Mutating an antibody Fv against an MqsA-type zinc finger protein

The starting design is an antibody Fv, a heavy and a light variable domain, with no reliably predicted way of sitting on its target, a bacterial MqsA-type zinc finger domain-containing protein. Nothing here is measured: every structure and every effect on binding is a computed prediction.

Target sequence: MKYIDEKCAVCGGQMIEKKVEKLLRGGKNMASVNVTAEVCLHCGERFYSPQIIERFEEIELELEREKTQNFQMVGHAFQIAF

Starting design: VH: QVQLVQSGAEVKKPGSSVKVSCKASGYTFTSYAIHWVRQAPGQGLEWMGWIIPRRGTAQYNEKFKGRVTITADKSTSTAYMELSSLRSEDTAVYYCARIDGGLDYWGQGTTVTVSS VL: DIQMTQSPSSLSASVGDRVTITCKASQNVKNVLAWYQQKPGKAPKSLISSASTLQSGVPSRFSGSGSGTDFTLTISSLQPEDFATYFCQQMWGSQLTFGQGTKVEIK

Binder residues carry the prefix H: for the heavy chain or L: for the light chain, and unprefixed residues belong to the target. Numbering runs sequentially along each chain, without an antibody numbering scheme.

The first mutant combines H:T30I and H:Y32G in CDR-H1 with H:I52G and H:R54L in CDR-H2, and is predicted to impair binding. It strips two large side chains down to glycine and makes two polar positions hydrophobic. With no dependable pose and four simultaneous changes, none can be singled out, and the starting design stays.

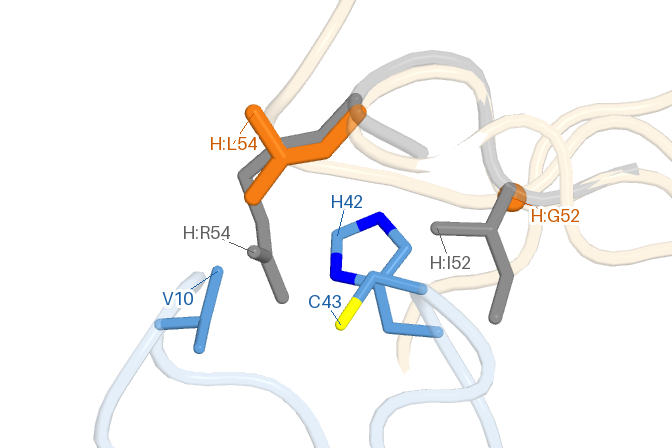
H:R54L and H:I52G near target Val10, His42 and Cys43, with the old binder laid onto the new pose, old side chains in gray, new ones in orange and target residues in blue. Throughout, dashed lines are the polar contacts of just the one model drawn; a bond that most other predictions lack is treated as absent in the text.

Binding after L:V32S is predicted to be reduced. This CDR-L1 mutation trades a branched hydrophobic side chain for a small polar one. Less nonpolar surface may be the cost, though the pose remains too uncertain to tell, and the valine stays.

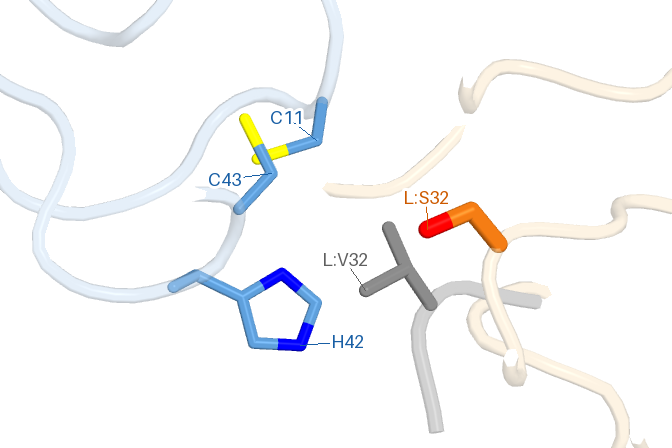
L:V32S with target Cys11, His42 and Cys43.

Set H:D100P against the best design so far, and the mutant is expected to bind more weakly. Proline removes a negative charge from CDR-H3 and restricts its backbone. No reliable contacts show which change matters, and the mutation is dropped.

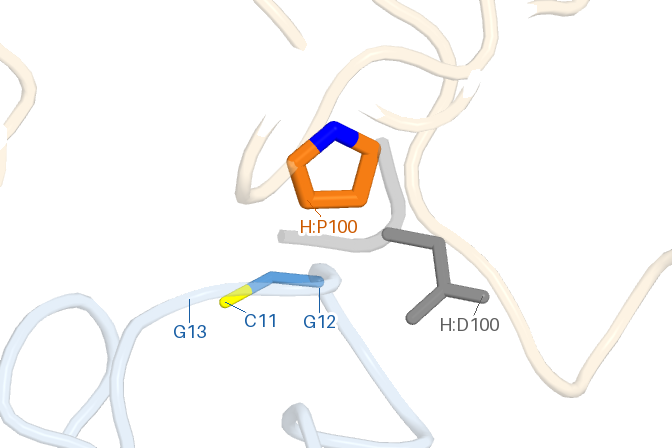
H:D100P near target Cys11, Gly12 and Gly13, with the old binder laid onto the new pose.

H:I99L, also in CDR-H3, yields a binder predicted to grip the target less firmly. Leucine has the same size and hydrophobic character as isoleucine but branches farther from the backbone. Shape may therefore matter here, although the placement is still unsettled. Isoleucine is retained.

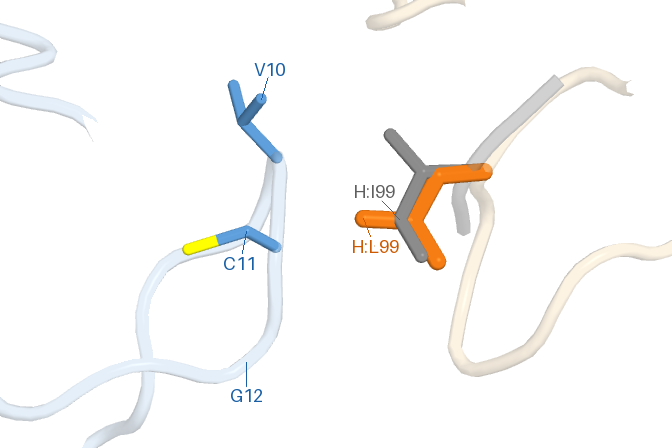
H:I99L near target Val10, Cys11 and Gly12, with the old binder laid onto the new pose.

H:G101P is worth a look, because it impairs predicted binding. It replaces the most flexible residue with the most constrained, and removes a backbone NH from CDR-H3. Either could hinder the loop, but there is no trustworthy pose in which to check. Glycine stays.

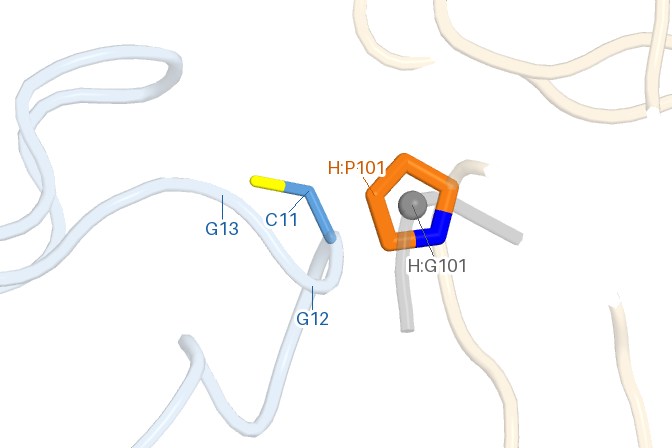
H:G101P with target Cys11, Gly12 and Gly13.

After L:L96F, modelled binding is reduced. The mutation puts a larger, rigid aromatic ring into CDR-L3. The Fv still finds no definite placement, so the loss goes unexplained and leucine is kept.

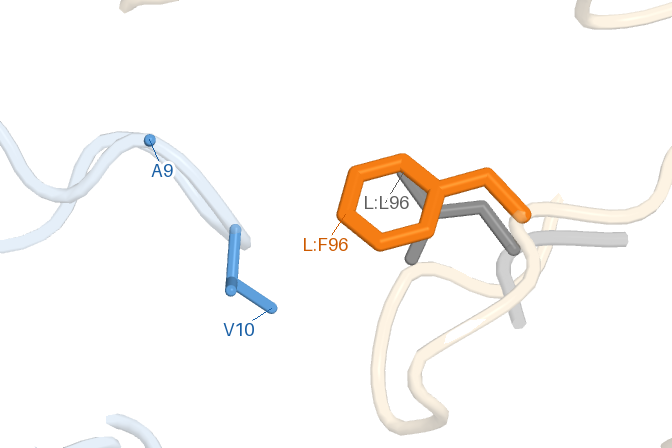
L:L96F with target Ala9 and Val10.

Between H:D100T and the best design so far, the mutant is the weaker predicted binder. Threonine is neutral and branches next to the backbone. Like proline, it might alter the shape of CDR-H3 as well as its charge, so neither result shows that the charge itself is needed. The pose stays uncertain, and the mutation is set aside.

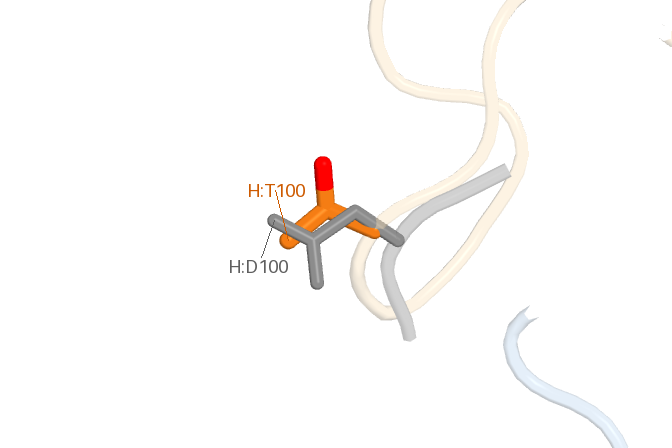
H:D100T, with the old binder laid onto the new pose and no target residue close enough to be drawn.

H:I99Y gives a binder expected to hold the target less firmly. Both a bulky aromatic and a close isomer now fall short of isoleucine, which hints at a preference for its compact, branched shape. No dependable contacts confirm this, and the starting design stands.

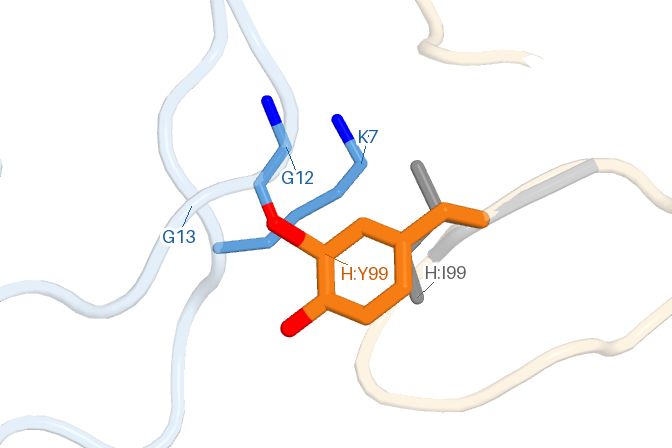
H:I99Y near target Lys7, Gly12 and Gly13, with the old binder laid onto the new pose.

H:Y32D is of interest because it leaves predicted binding about where it was. Swapping a CDR-H1 aromatic ring for a short acid is a big chemical change, but similar results from two poorly placed designs say little about what the position needs. Tyrosine stays.

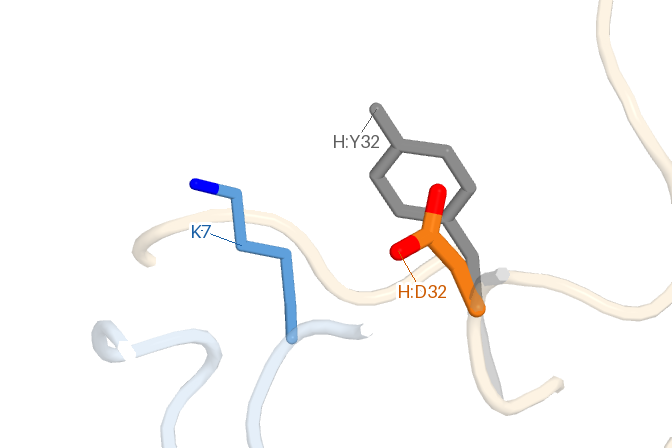
H:Y32D with target Lys7.

Computed binding after H:R54Y is reduced. This CDR-H2 position keeps a large side chain but loses its positive charge. The mutant has no convincing pose to explain the drop, and it is discarded.

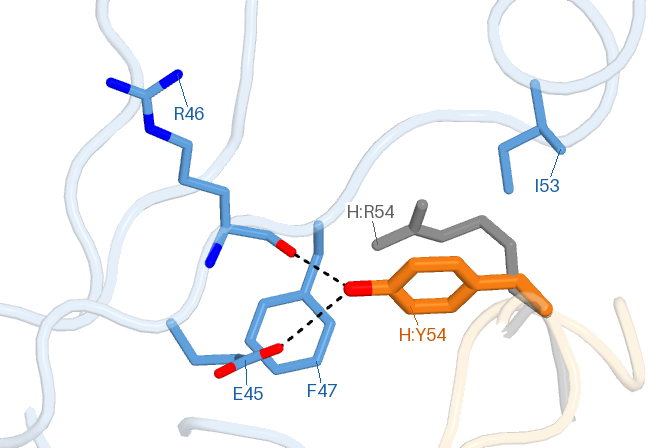
H:R54Y near target Glu45, Arg46, Phe47 and Ile53, with the old binder laid onto the new pose.

Compared with the best design so far, H:R54Q is predicted to bind more weakly. Glutamine can still donate hydrogen bonds, but it is shorter and neutral. Together with the tyrosine result, this suggests that arginine's charge or reach is useful, though no partner can yet be identified. Arginine remains.

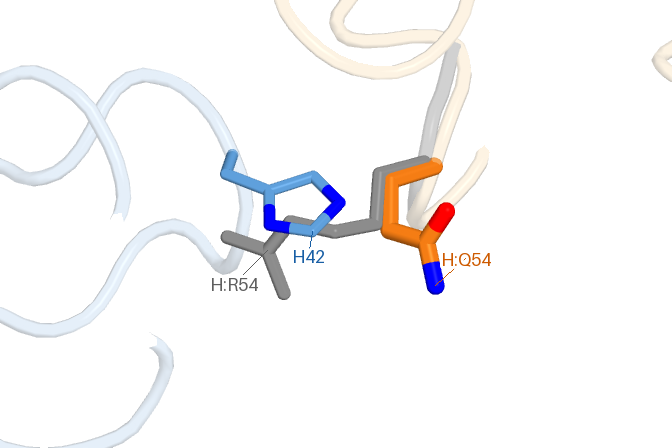
H:R54Q near target His42, with the old binder laid onto the new pose.

Combining H:S31A, H:A33V, H:D100E and L:N31W yields a binder predicted to grip less firmly. CDR-H1 becomes more hydrophobic, the CDR-H3 acid lengthens, and CDR-L1 gains a large ring. The pose is again unreliable and the effects cannot be separated, so none is carried forward.

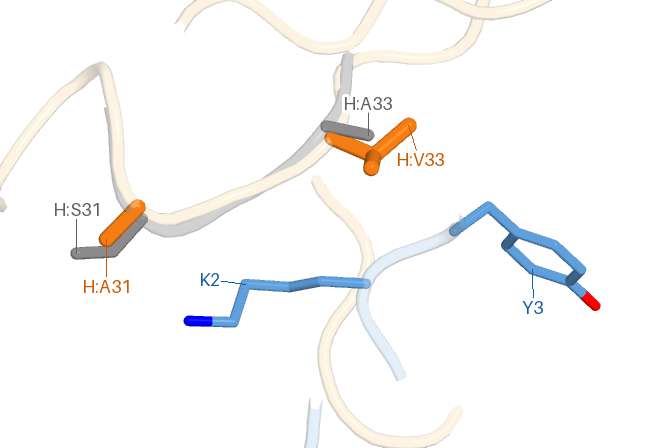
H:S31A and H:A33V near target Lys2 and Tyr3, with the old binder laid onto the new pose.

H:R55Y is worth a look, because it greatly improves predicted binding. Where the arginine version had no settled placement, H:Tyr55 in CDR-H2 hydrogen-bonds to Glu38 on a target strand and packs against Glu38, Tyr48, Ser49 and the helical Pro50. Tyrosine probably suits this patch because its flat ring covers surface while its hydroxyl engages the acid, with less flexibility to give up than arginine.

The rest of the interface can now be read as well. H:Trp50 and H:Ile52 lie against Ala9 and Phe47, and H:Ile99 rests on the loop bearing Ala9, Cys11 and Gly12. This mutant becomes the best design so far.

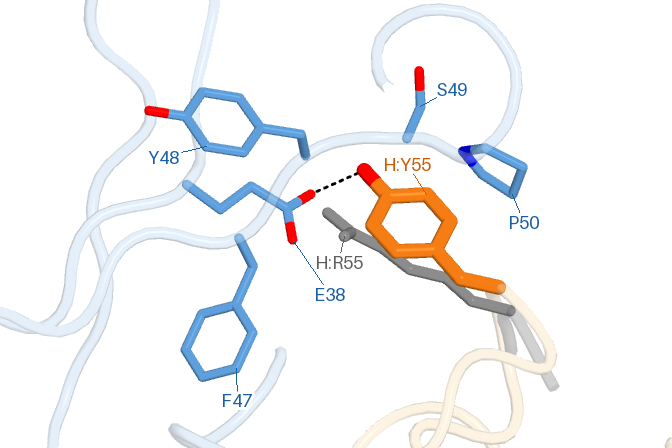
H:R55Y with target Glu38, Phe47, Tyr48, Ser49 and Pro50.

Binding after H:W50I, H:I52M, H:I99W and L:N31T together is predicted to be sharply reduced. Beforehand, H:Trp50 covers Ala9, Val10 and Phe47, with H:Ile52 and H:Ile99 extending that nonpolar surface, while L:Asn31 hydrogen-bonds to His42. Afterwards, no reliable pose remains. The three heavy-chain replacements are all hydrophobic, so a poorer shape fit is a plausible cause, though no single mutation can be blamed. All four are dropped.

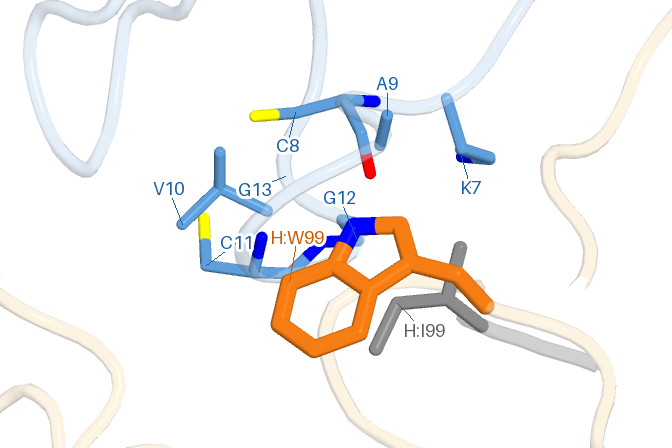
H:I99W among target residues Lys7 through Gly13, with the mutant laid onto the earlier design's pose.

Set the combination of H:S31Y, L:N31S, L:M91L and L:W92H against the best design so far, and the mutant is predicted to bind more tightly. In CDR-H1, H:Ser31 hydrogen-bonded to the backbone of Asp5. The longer H:Tyr31 both hydrogen-bonds to Asp5 and packs against it, while keeping a backbone-to-backbone bond with Lys7. Again, a tyrosine meets a target acid.

The light chain gives up some contact. L:Ser31 loses the asparagine's hydrogen bond and only grazes His42. In CDR-L3, L:His92 makes no lasting contact where tryptophan lay against Cys43, while L:Leu91 rests on Cys11 as methionine did. Elsewhere, L:Ser50 gains a hydrogen bond to His42, H:Asp100 a salt bridge to Lys7, and H:Gly101 a backbone bond to Cys11. The interface seems to resettle as a whole, so the credit belongs to the set. All four mutations are carried forward.

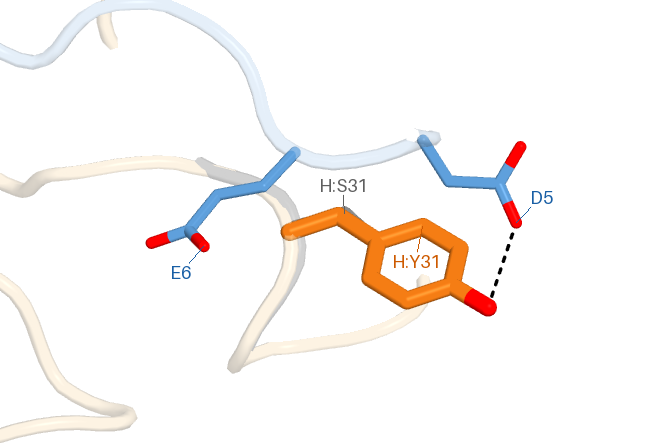
H:S31Y with target Asp5 and Glu6.

H:G101S yields a binder expected to grip about as firmly as the best design so far. Glycine forms backbone-to-backbone hydrogen bonds with Cys11 and Gly12, whereas serine keeps only the one with Gly12. Because the contact runs through the main chain, a small side chain may be tolerable where proline, tried in the starting design, is too restrictive. With no clear gain, glycine stays.

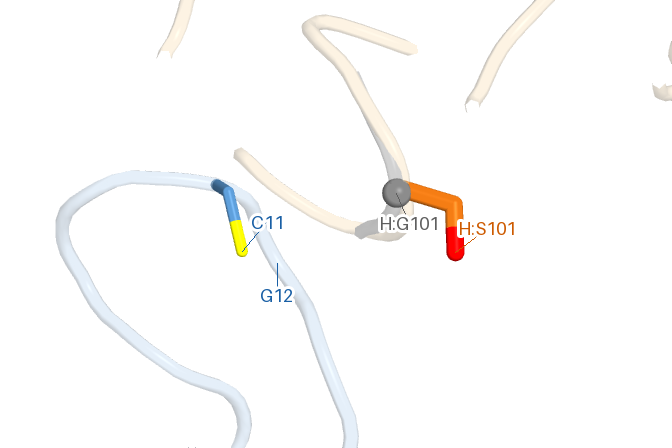
H:G101S with target Cys11 and Gly12.

H:R54I deserves a look, because it severely impairs predicted binding. H:Arg54 forms salt bridges with Glu6 and Glu38, linking two acids far apart in the target's sequence. Isoleucine can do neither, and the pose is no longer dependable. A need for a long, positive side chain would also fit the earlier losses with tyrosine, glutamine and the leucine-containing combination. Arginine is kept.

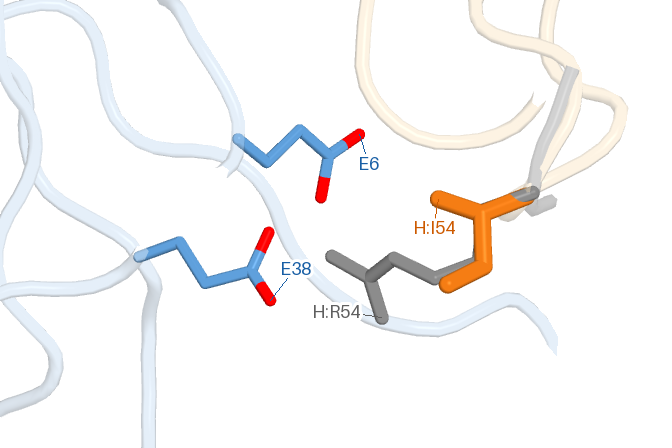
H:R54I near target Glu6 and Glu38, with the mutant laid onto the earlier design's pose.

Binding after H:D100N is predicted to be improved. Aspartate packed against Lys7 and formed a salt bridge with it, while asparagine only brushes Lys7 and Gly12. Meanwhile, H:Tyr55 regains its packing against Glu38. These contacts do not readily explain the gain. Perhaps asparagine preserves aspartate's shape, unlike proline, threonine or glutamate, while shedding a charge that is costly to remove from water. Those alternatives were tried in the starting design, however, so the comparison is indirect. The mutation is kept.

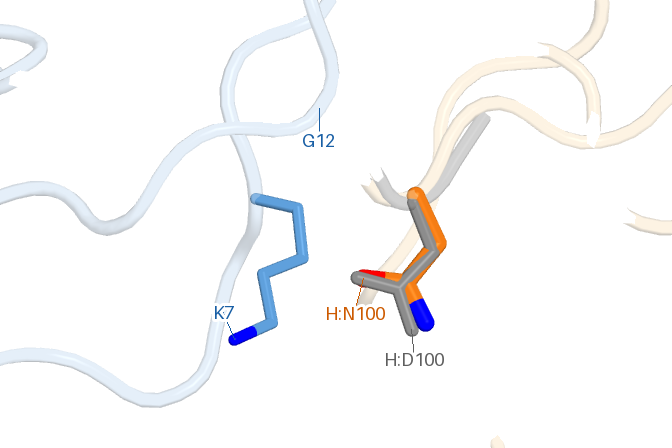
H:D100N with target Lys7 and Gly12.

This mutant is the best design overall, carrying H:S31Y, H:R55Y, H:D100N, L:N31S, L:M91L and L:W92H. It is predicted to bind far better than the starting design, with moderate confidence in the modelled interface.

Final design: VH: QVQLVQSGAEVKKPGSSVKVSCKASGYTFTYYAIHWVRQAPGQGLEWMGWIIPRYGTAQYNEKFKGRVTITADKSTSTAYMELSSLRSEDTAVYYCARINGGLDYWGQGTTVTVSS VL: DIQMTQSPSSLSASVGDRVTITCKASQNVKSVLAWYQQKPGKAPKSLISSASTLQSGVPSRFSGSGSGTDFTLTISSLQPEDFATYFCQQLHGSQLTFGQGTKVEIK

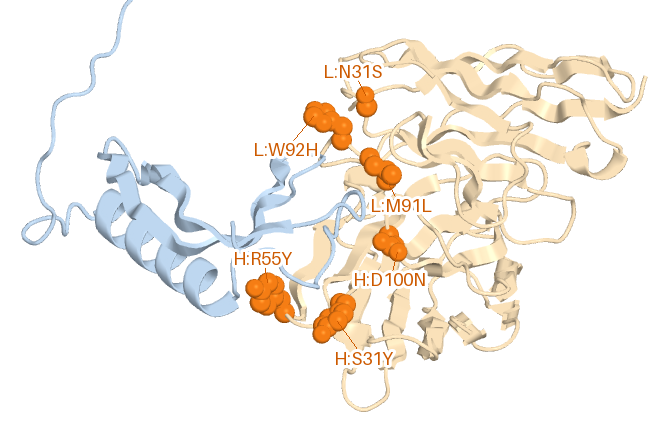
The whole final complex, with the target in pale blue, the binder in pale orange and side chains that differ from the start as orange spheres.

Against this target, the predictions favor a closely fitted nonpolar surface around the loop from Ala9 to Gly12 and the nearby Phe47. H:Trp50, H:Ile52, H:Ile99 and H:Ala33 supply it, with L:Val32 and L:Leu91 covering Cys11. The loop's backbone takes hydrogen bonds from H:His35, H:Gly101 and H:Gly102, which appears to call for small residues in that stretch of CDR-H3. The hydroxyl of L:Ser50 meets His42.

Around this core, the predictions favor side chains matched to the target's acids. The clearest cases are tyrosine at H:55, bonding to Glu38 and covering Tyr48 through Pro50, and arginine at H:54, pairing with Glu38 and lying against Glu6. Tyrosine at H:31 fits Asp5, though it is tested only alongside other mutations. At H:100, neutral asparagine is preferred even at the price of a salt bridge to Lys7. The changes to avoid, on these predictions, are neutral replacements for H:Arg54, proline at H:100 or H:101, serine at L:32, phenylalanine at L:96, and reshaping H:Ile99 or the hydrophobic core around it.